# Antibody recognition of a glutaredoxin domain-containing protein

The target was a bacterial glutaredoxin domain-containing protein.

Target sequence: MFKIYGSTMCPDCVACKQNFDRYGVEYEFLDITASLKTLKEFLILRDQEAVFNHLKAIHDIGLPALVREDGSVFTDWESYLQEMGKEVIWENTGHACSLDHRGC

Starting antibody Fv, numbered sequentially along each chain: VH: QVQLVQSGAEVKKPGASVKVSCKASGYTFTEYTINWMRQAPGQGLEWMGWIDPEYGITTYADKFQGRVTFTLDTSISTAYMELSRLRSDDTAVYYCARTDPGTRSFAYWGQGTLVTVSS VL: DVVMTQSPLSLPVTLGQPASISCRSSQSLLRKDGKNMLHWYLQKPGQSPQLLIYLASNRASGVPDRFSGSGSGTDFTLKISRVEAEDVGVYYCMQKIRGRATFGQGTKLEIK

Nothing was measured in a laboratory: all structures and effects were predicted by computation.

## The CDR3 loops

The first step was light-chain I97T, in CDR-L3, where isoleucine had grazed the target's Glu78. In a word, the predicted effect was neutral. Threonine found no steady partner, suggesting that the original contact mattered little. The starting antibody remained the working design.

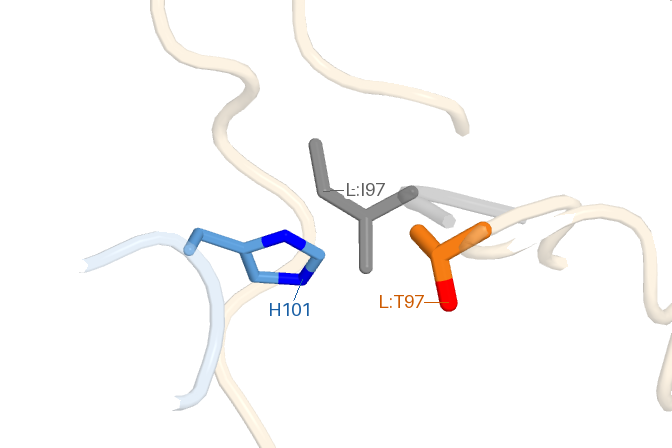
Light-chain I97T near target His101, with the old side chain gray, the new one orange and the target blue. In every panel, a dashed line is a polar contact in that particular model; the text counts only contacts that most of the models share.

Light-chain I97N replaced the same isoleucine beside target Glu78. This variant was modelled as about as good a binder as the working design and was not kept. Asparagine still brushed Glu78, but the pose shifted and contacts elsewhere were exchanged, apparently to no net benefit.

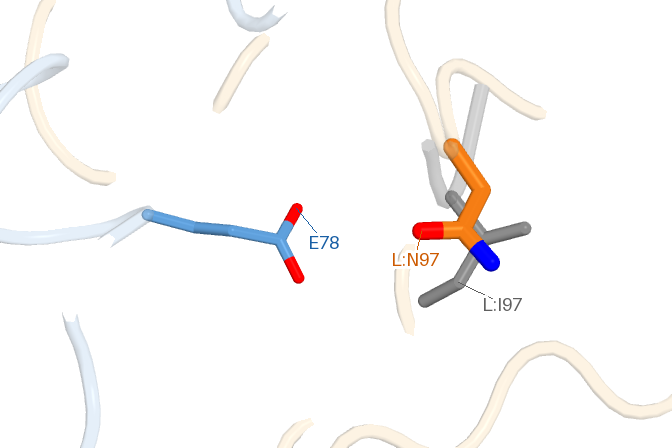
Light-chain I97N with target Glu78.

Heavy-chain T99K changed a CDR-H3 threonine that had lain against target Glu87 and hydrogen-bonded to it. Under this mutation the predicted interface became stronger, and the variant became the working design. Lysine formed a salt bridge with Glu87, which also gained a hydrogen bond from heavy-chain Thr33. Giving the carboxylate a positive partner in place of a neutral one probably explained the gain.

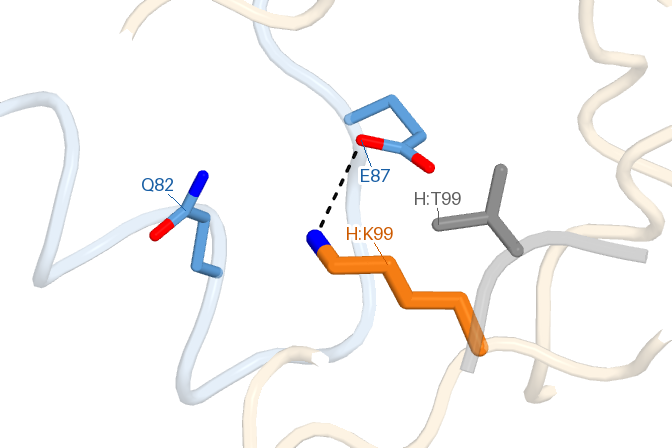
Heavy-chain T99K with target Gln82 and Glu87.

Light-chain R98M altered a CDR-L3 arginine that had rested on target Trp90 and hydrogen-bonded to it through its own backbone. The variant lost a great deal of predicted affinity and was discarded. It could not be placed reliably on the target, so no contacts were available to explain the loss.

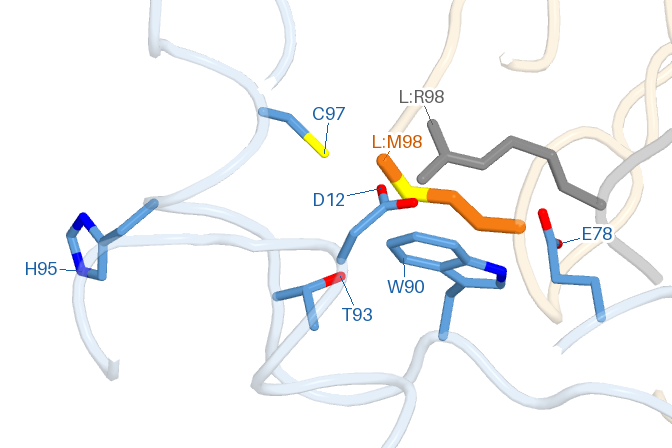
Light-chain R98M with target residues including Glu78 and Trp90.

## Across the heavy-chain loops

Heavy-chain Y32W enlarged a CDR-H1 ring that had only skimmed target Gly85. By computation, it likely left complex formation unaffected, and it was not retained. Tryptophan made fuller contact with Gly85, but a glycine may have offered too little surface to reward the larger ring.

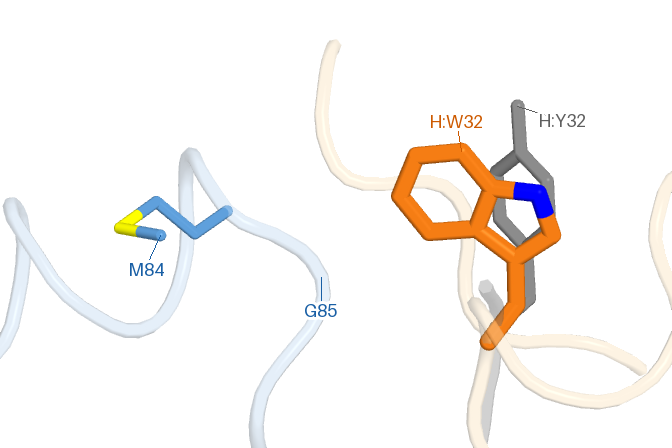
Heavy-chain Y32W with target Met84 and Gly85.

Heavy-chain Y55F removed the hydroxyl from a CDR-H2 tyrosine that had contacted target Tyr23 and Lys86 and hydrogen-bonded to the Tyr23 backbone. The prediction, in a word, was better, and the mutation joined the working design. Phenylalanine kept the packing without the hydrogen bond, while light-chain Arg31 gained one to target Ser79. The ring seemed to be the useful part: a hydroxyl must shed water to enter an interface, and its bond may not have repaid that cost.

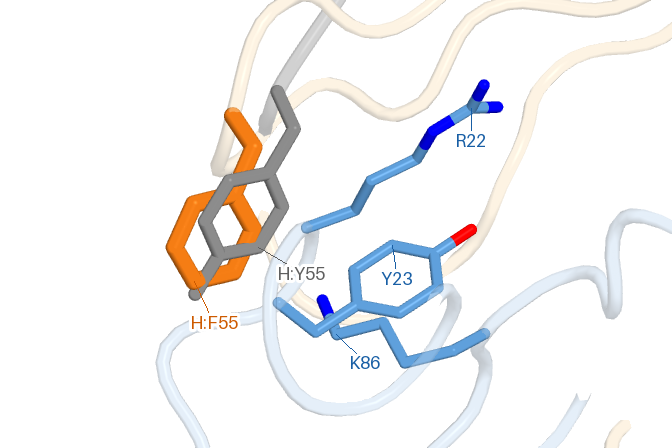
Heavy-chain Y55F with target Arg22, Tyr23 and Lys86.

Heavy-chain R104L replaced a CDR-H3 arginine that had leaned on target Glu78 and Gln82, forming a salt bridge with the former. The variant was predicted to be a better binder than the working design and took its place. Leucine retained only the Gln82 contact. Light-chain Arg31 lost its salt bridge to target Asp76 but gained a hydrogen bond to Gln82, and light-chain Lys32 paired with target Asp60. A compact nonpolar side chain may have sufficed here while letting other residues settle more favorably.

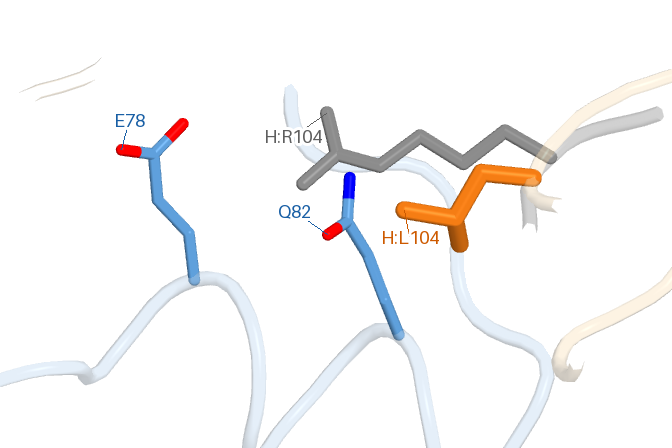
Heavy-chain R104L with target Glu78 and Gln82.

## The target's Glu78–Met84 helix and its flanking loops

Light-chain R31F changed a CDR-L1 arginine that had held a salt bridge to target Glu78 and hydrogen bonds to Ser79 and Gln82. Under this mutation the modelled interface became weaker, so arginine stayed. Phenylalanine lay against Glu78 and Ser79 but could make none of those polar bonds, which probably accounted for the loss.

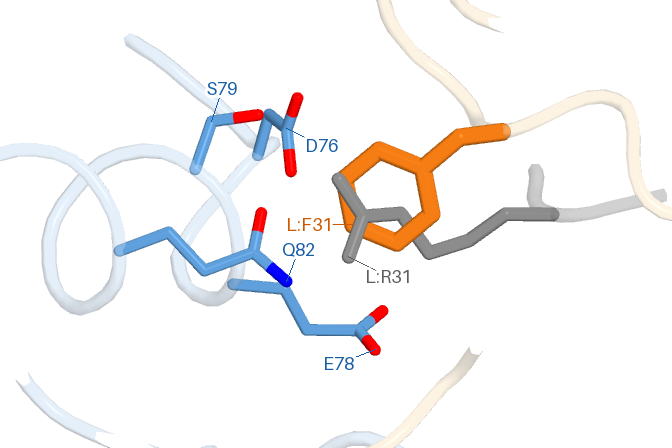
Light-chain R31F with target Asp76, Glu78, Ser79 and Gln82.

Light-chain R98E reversed the charge of the arginine resting on target Trp90. The variant lost predicted affinity and was set aside. Glutamate still touched Trp90, so the contacts gave no explanation. Both replacements of Arg98 removed a positive charge near an acidic surface, a plausible shared cause, although charge alone could not explain why methionine fared worse.

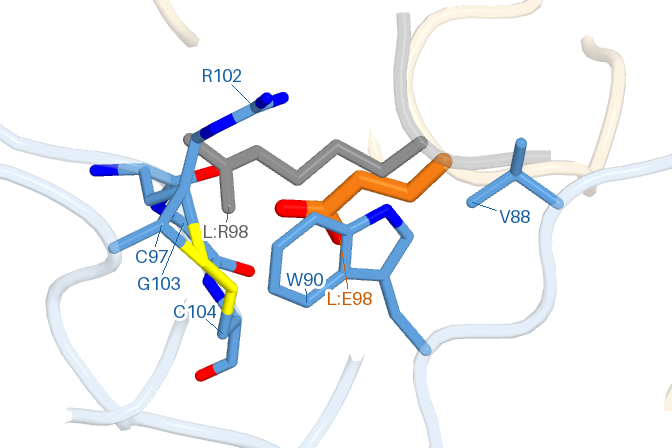
Light-chain R98E with target residues including Val88, Trp90 and Arg102.

Heavy-chain P101N replaced a CDR-H3 proline that had sat against target Glu83. The prediction suggested little effect on complex formation, and proline was kept. Asparagine made only glancing contacts from Gln82 to Gly85, hinting that close packing here was dispensable.

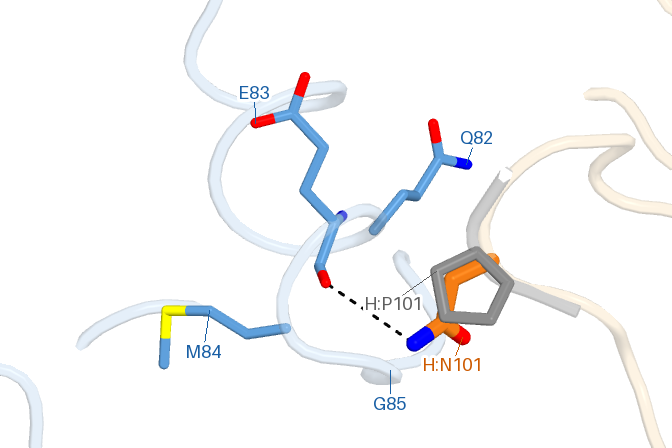
Heavy-chain P101N with target Gln82, Glu83, Met84 and Gly85.

Light-chain R31K returned to the arginine bonded to target Glu78, Ser79 and Gln82. Summed up in a word, the computed result was worse, and the mutation was dropped. Lysine formed a salt bridge with target Asp76 instead. Together with the phenylalanine result, this suggested that the site needed arginine's reach and its broad, hydrogen-bonding guanidinium group, beyond a simple positive charge.

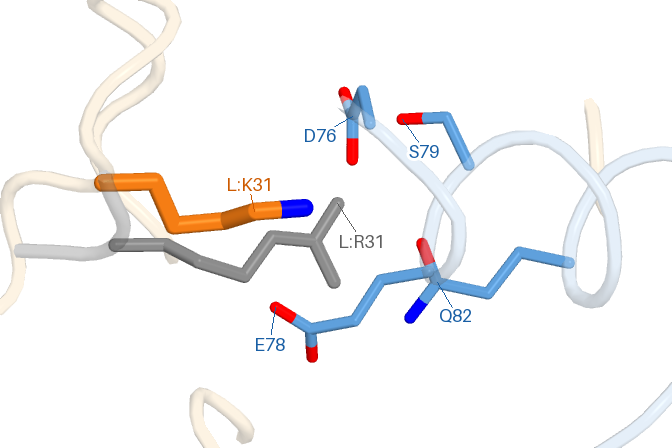
Light-chain R31K with target Asp76, Glu78, Ser79 and Gln82.

Light-chain G99V added a side chain in CDR-L3, where glycine had lightly touched target Glu87 and Val88. The variant was modelled as a worse binder than the working design and was not kept. Valine pressed against Glu87, which lost its hydrogen bonds from heavy-chain Thr33 and Asn35. The salt bridge from light-chain Lys32 to target Asp60 also disappeared. The added bulk probably disturbed the polar network around Glu87.

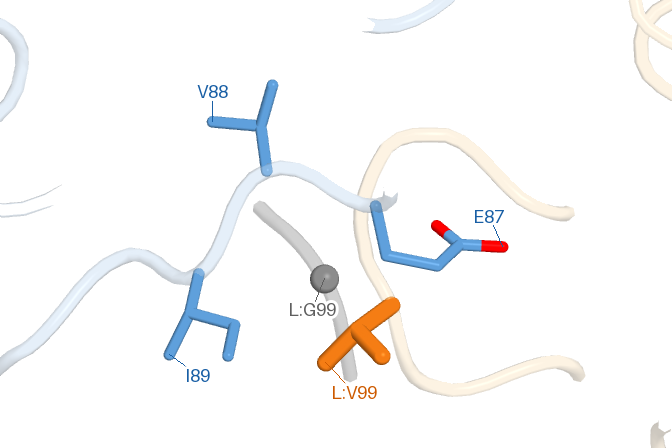
Light-chain G99V with target Glu87, Val88 and Ile89.

Light-chain M37F replaced a CDR-L1 methionine in marginal contact with target Gln82. With this mutation the predicted interface grew weaker, and methionine stayed. Phenylalanine touched Gln82 just as faintly, while light-chain Arg31 and Arg98 gained salt bridges to target Asp76 and Glu78, respectively. These contacts did not explain the loss.

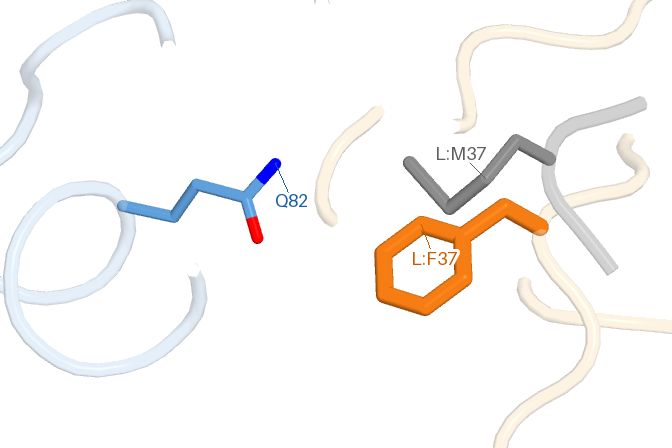
Light-chain M37F with target Gln82.

## The CDR-H1 loop

Heavy-chain T33K changed a threonine that had nestled against target Glu87 and hydrogen-bonded to it. The variant suffered a large loss of predicted affinity and was rejected. No dependable bound arrangement emerged. Glu87 already paired with heavy-chain Lys99 and light-chain Lys96, so another long, positive side chain may have crowded the site.

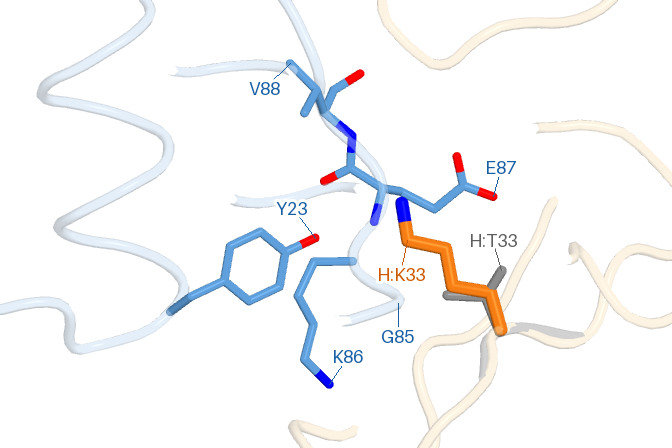
Heavy-chain T33K laid onto the earlier design's pose, with target residues including Tyr23, Lys86 and Glu87.

Heavy-chain E31L replaced a glutamate that had brushed target Met84 and Gly85. As modelled, it likely left complex formation unchanged, and it was not carried forward. Leucine made the same faint contacts, suggesting a position too peripheral for either side chain to matter much.

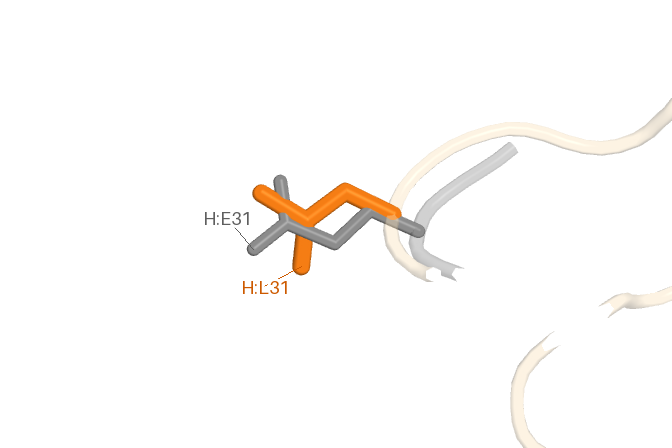
Heavy-chain E31L, with no target residue close enough to be drawn.

Heavy-chain T33S removed a methyl group from the threonine bonded to target Glu87. In a word, the predicted outcome was better, and serine entered the working design. It kept both the hydrogen bond and the packing, so the contacts alone did not explain the gain. A tight site favoring a small hydroxyl-bearing residue would fit both the serine and lysine results.

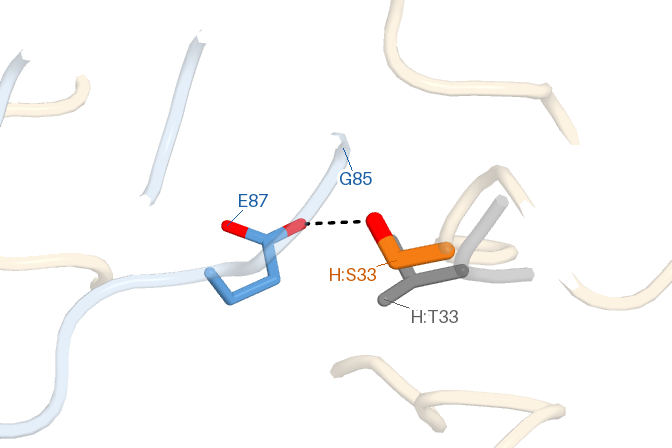
Heavy-chain T33S with target Gly85 and Glu87.

## The whole interface

The best design carried heavy-chain T33S/Y55F/T99K/R104L and an unchanged light chain. It was predicted to bind far better than the starting antibody, with a confidently modelled interface.

Final sequence: VH: QVQLVQSGAEVKKPGASVKVSCKASGYTFTEYSINWMRQAPGQGLEWMGWIDPEFGITTYADKFQGRVTFTLDTSISTAYMELSRLRSDDTAVYYCARKDPGTLSFAYWGQGTLVTVSS VL: DVVMTQSPLSLPVTLGQPASISCRSSQSLLRKDGKNMLHWYLQKPGQSPQLLIYLASNRASGVPDRFSGSGSGTDFTLKISRVEAEDVGVYYCMQKIRGRATFGQGTKLEIK

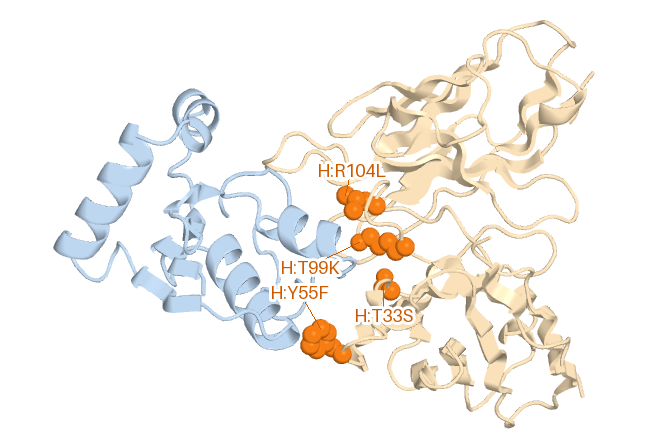
The final complex, with the target pale blue, the binder pale orange and side chains differing from the start as orange spheres.

The predictions favored a closely fitted polar pocket for target Glu87: lysines at heavy-chain 99 and light-chain 96, hydrogen bonds from heavy-chain Ser33 and Asn35, and room left by light-chain Gly99. They preferred nonpolar side chains at heavy-chain 55, where phenylalanine met target Tyr23 and Lys86, and at heavy-chain 104, where leucine met target Gln82. They also favored arginine at light-chain 31, facing target Glu78, Ser79 and Gln82, and at light-chain 98, beside target Trp90.

The changes to avoid, by the same predictions, were replacing either arginine, adding bulk at heavy-chain 33 or light-chain 99, and placing phenylalanine at light-chain 37. Positive charge appeared to suit this largely acidic surface only where the side chain carrying it also fitted.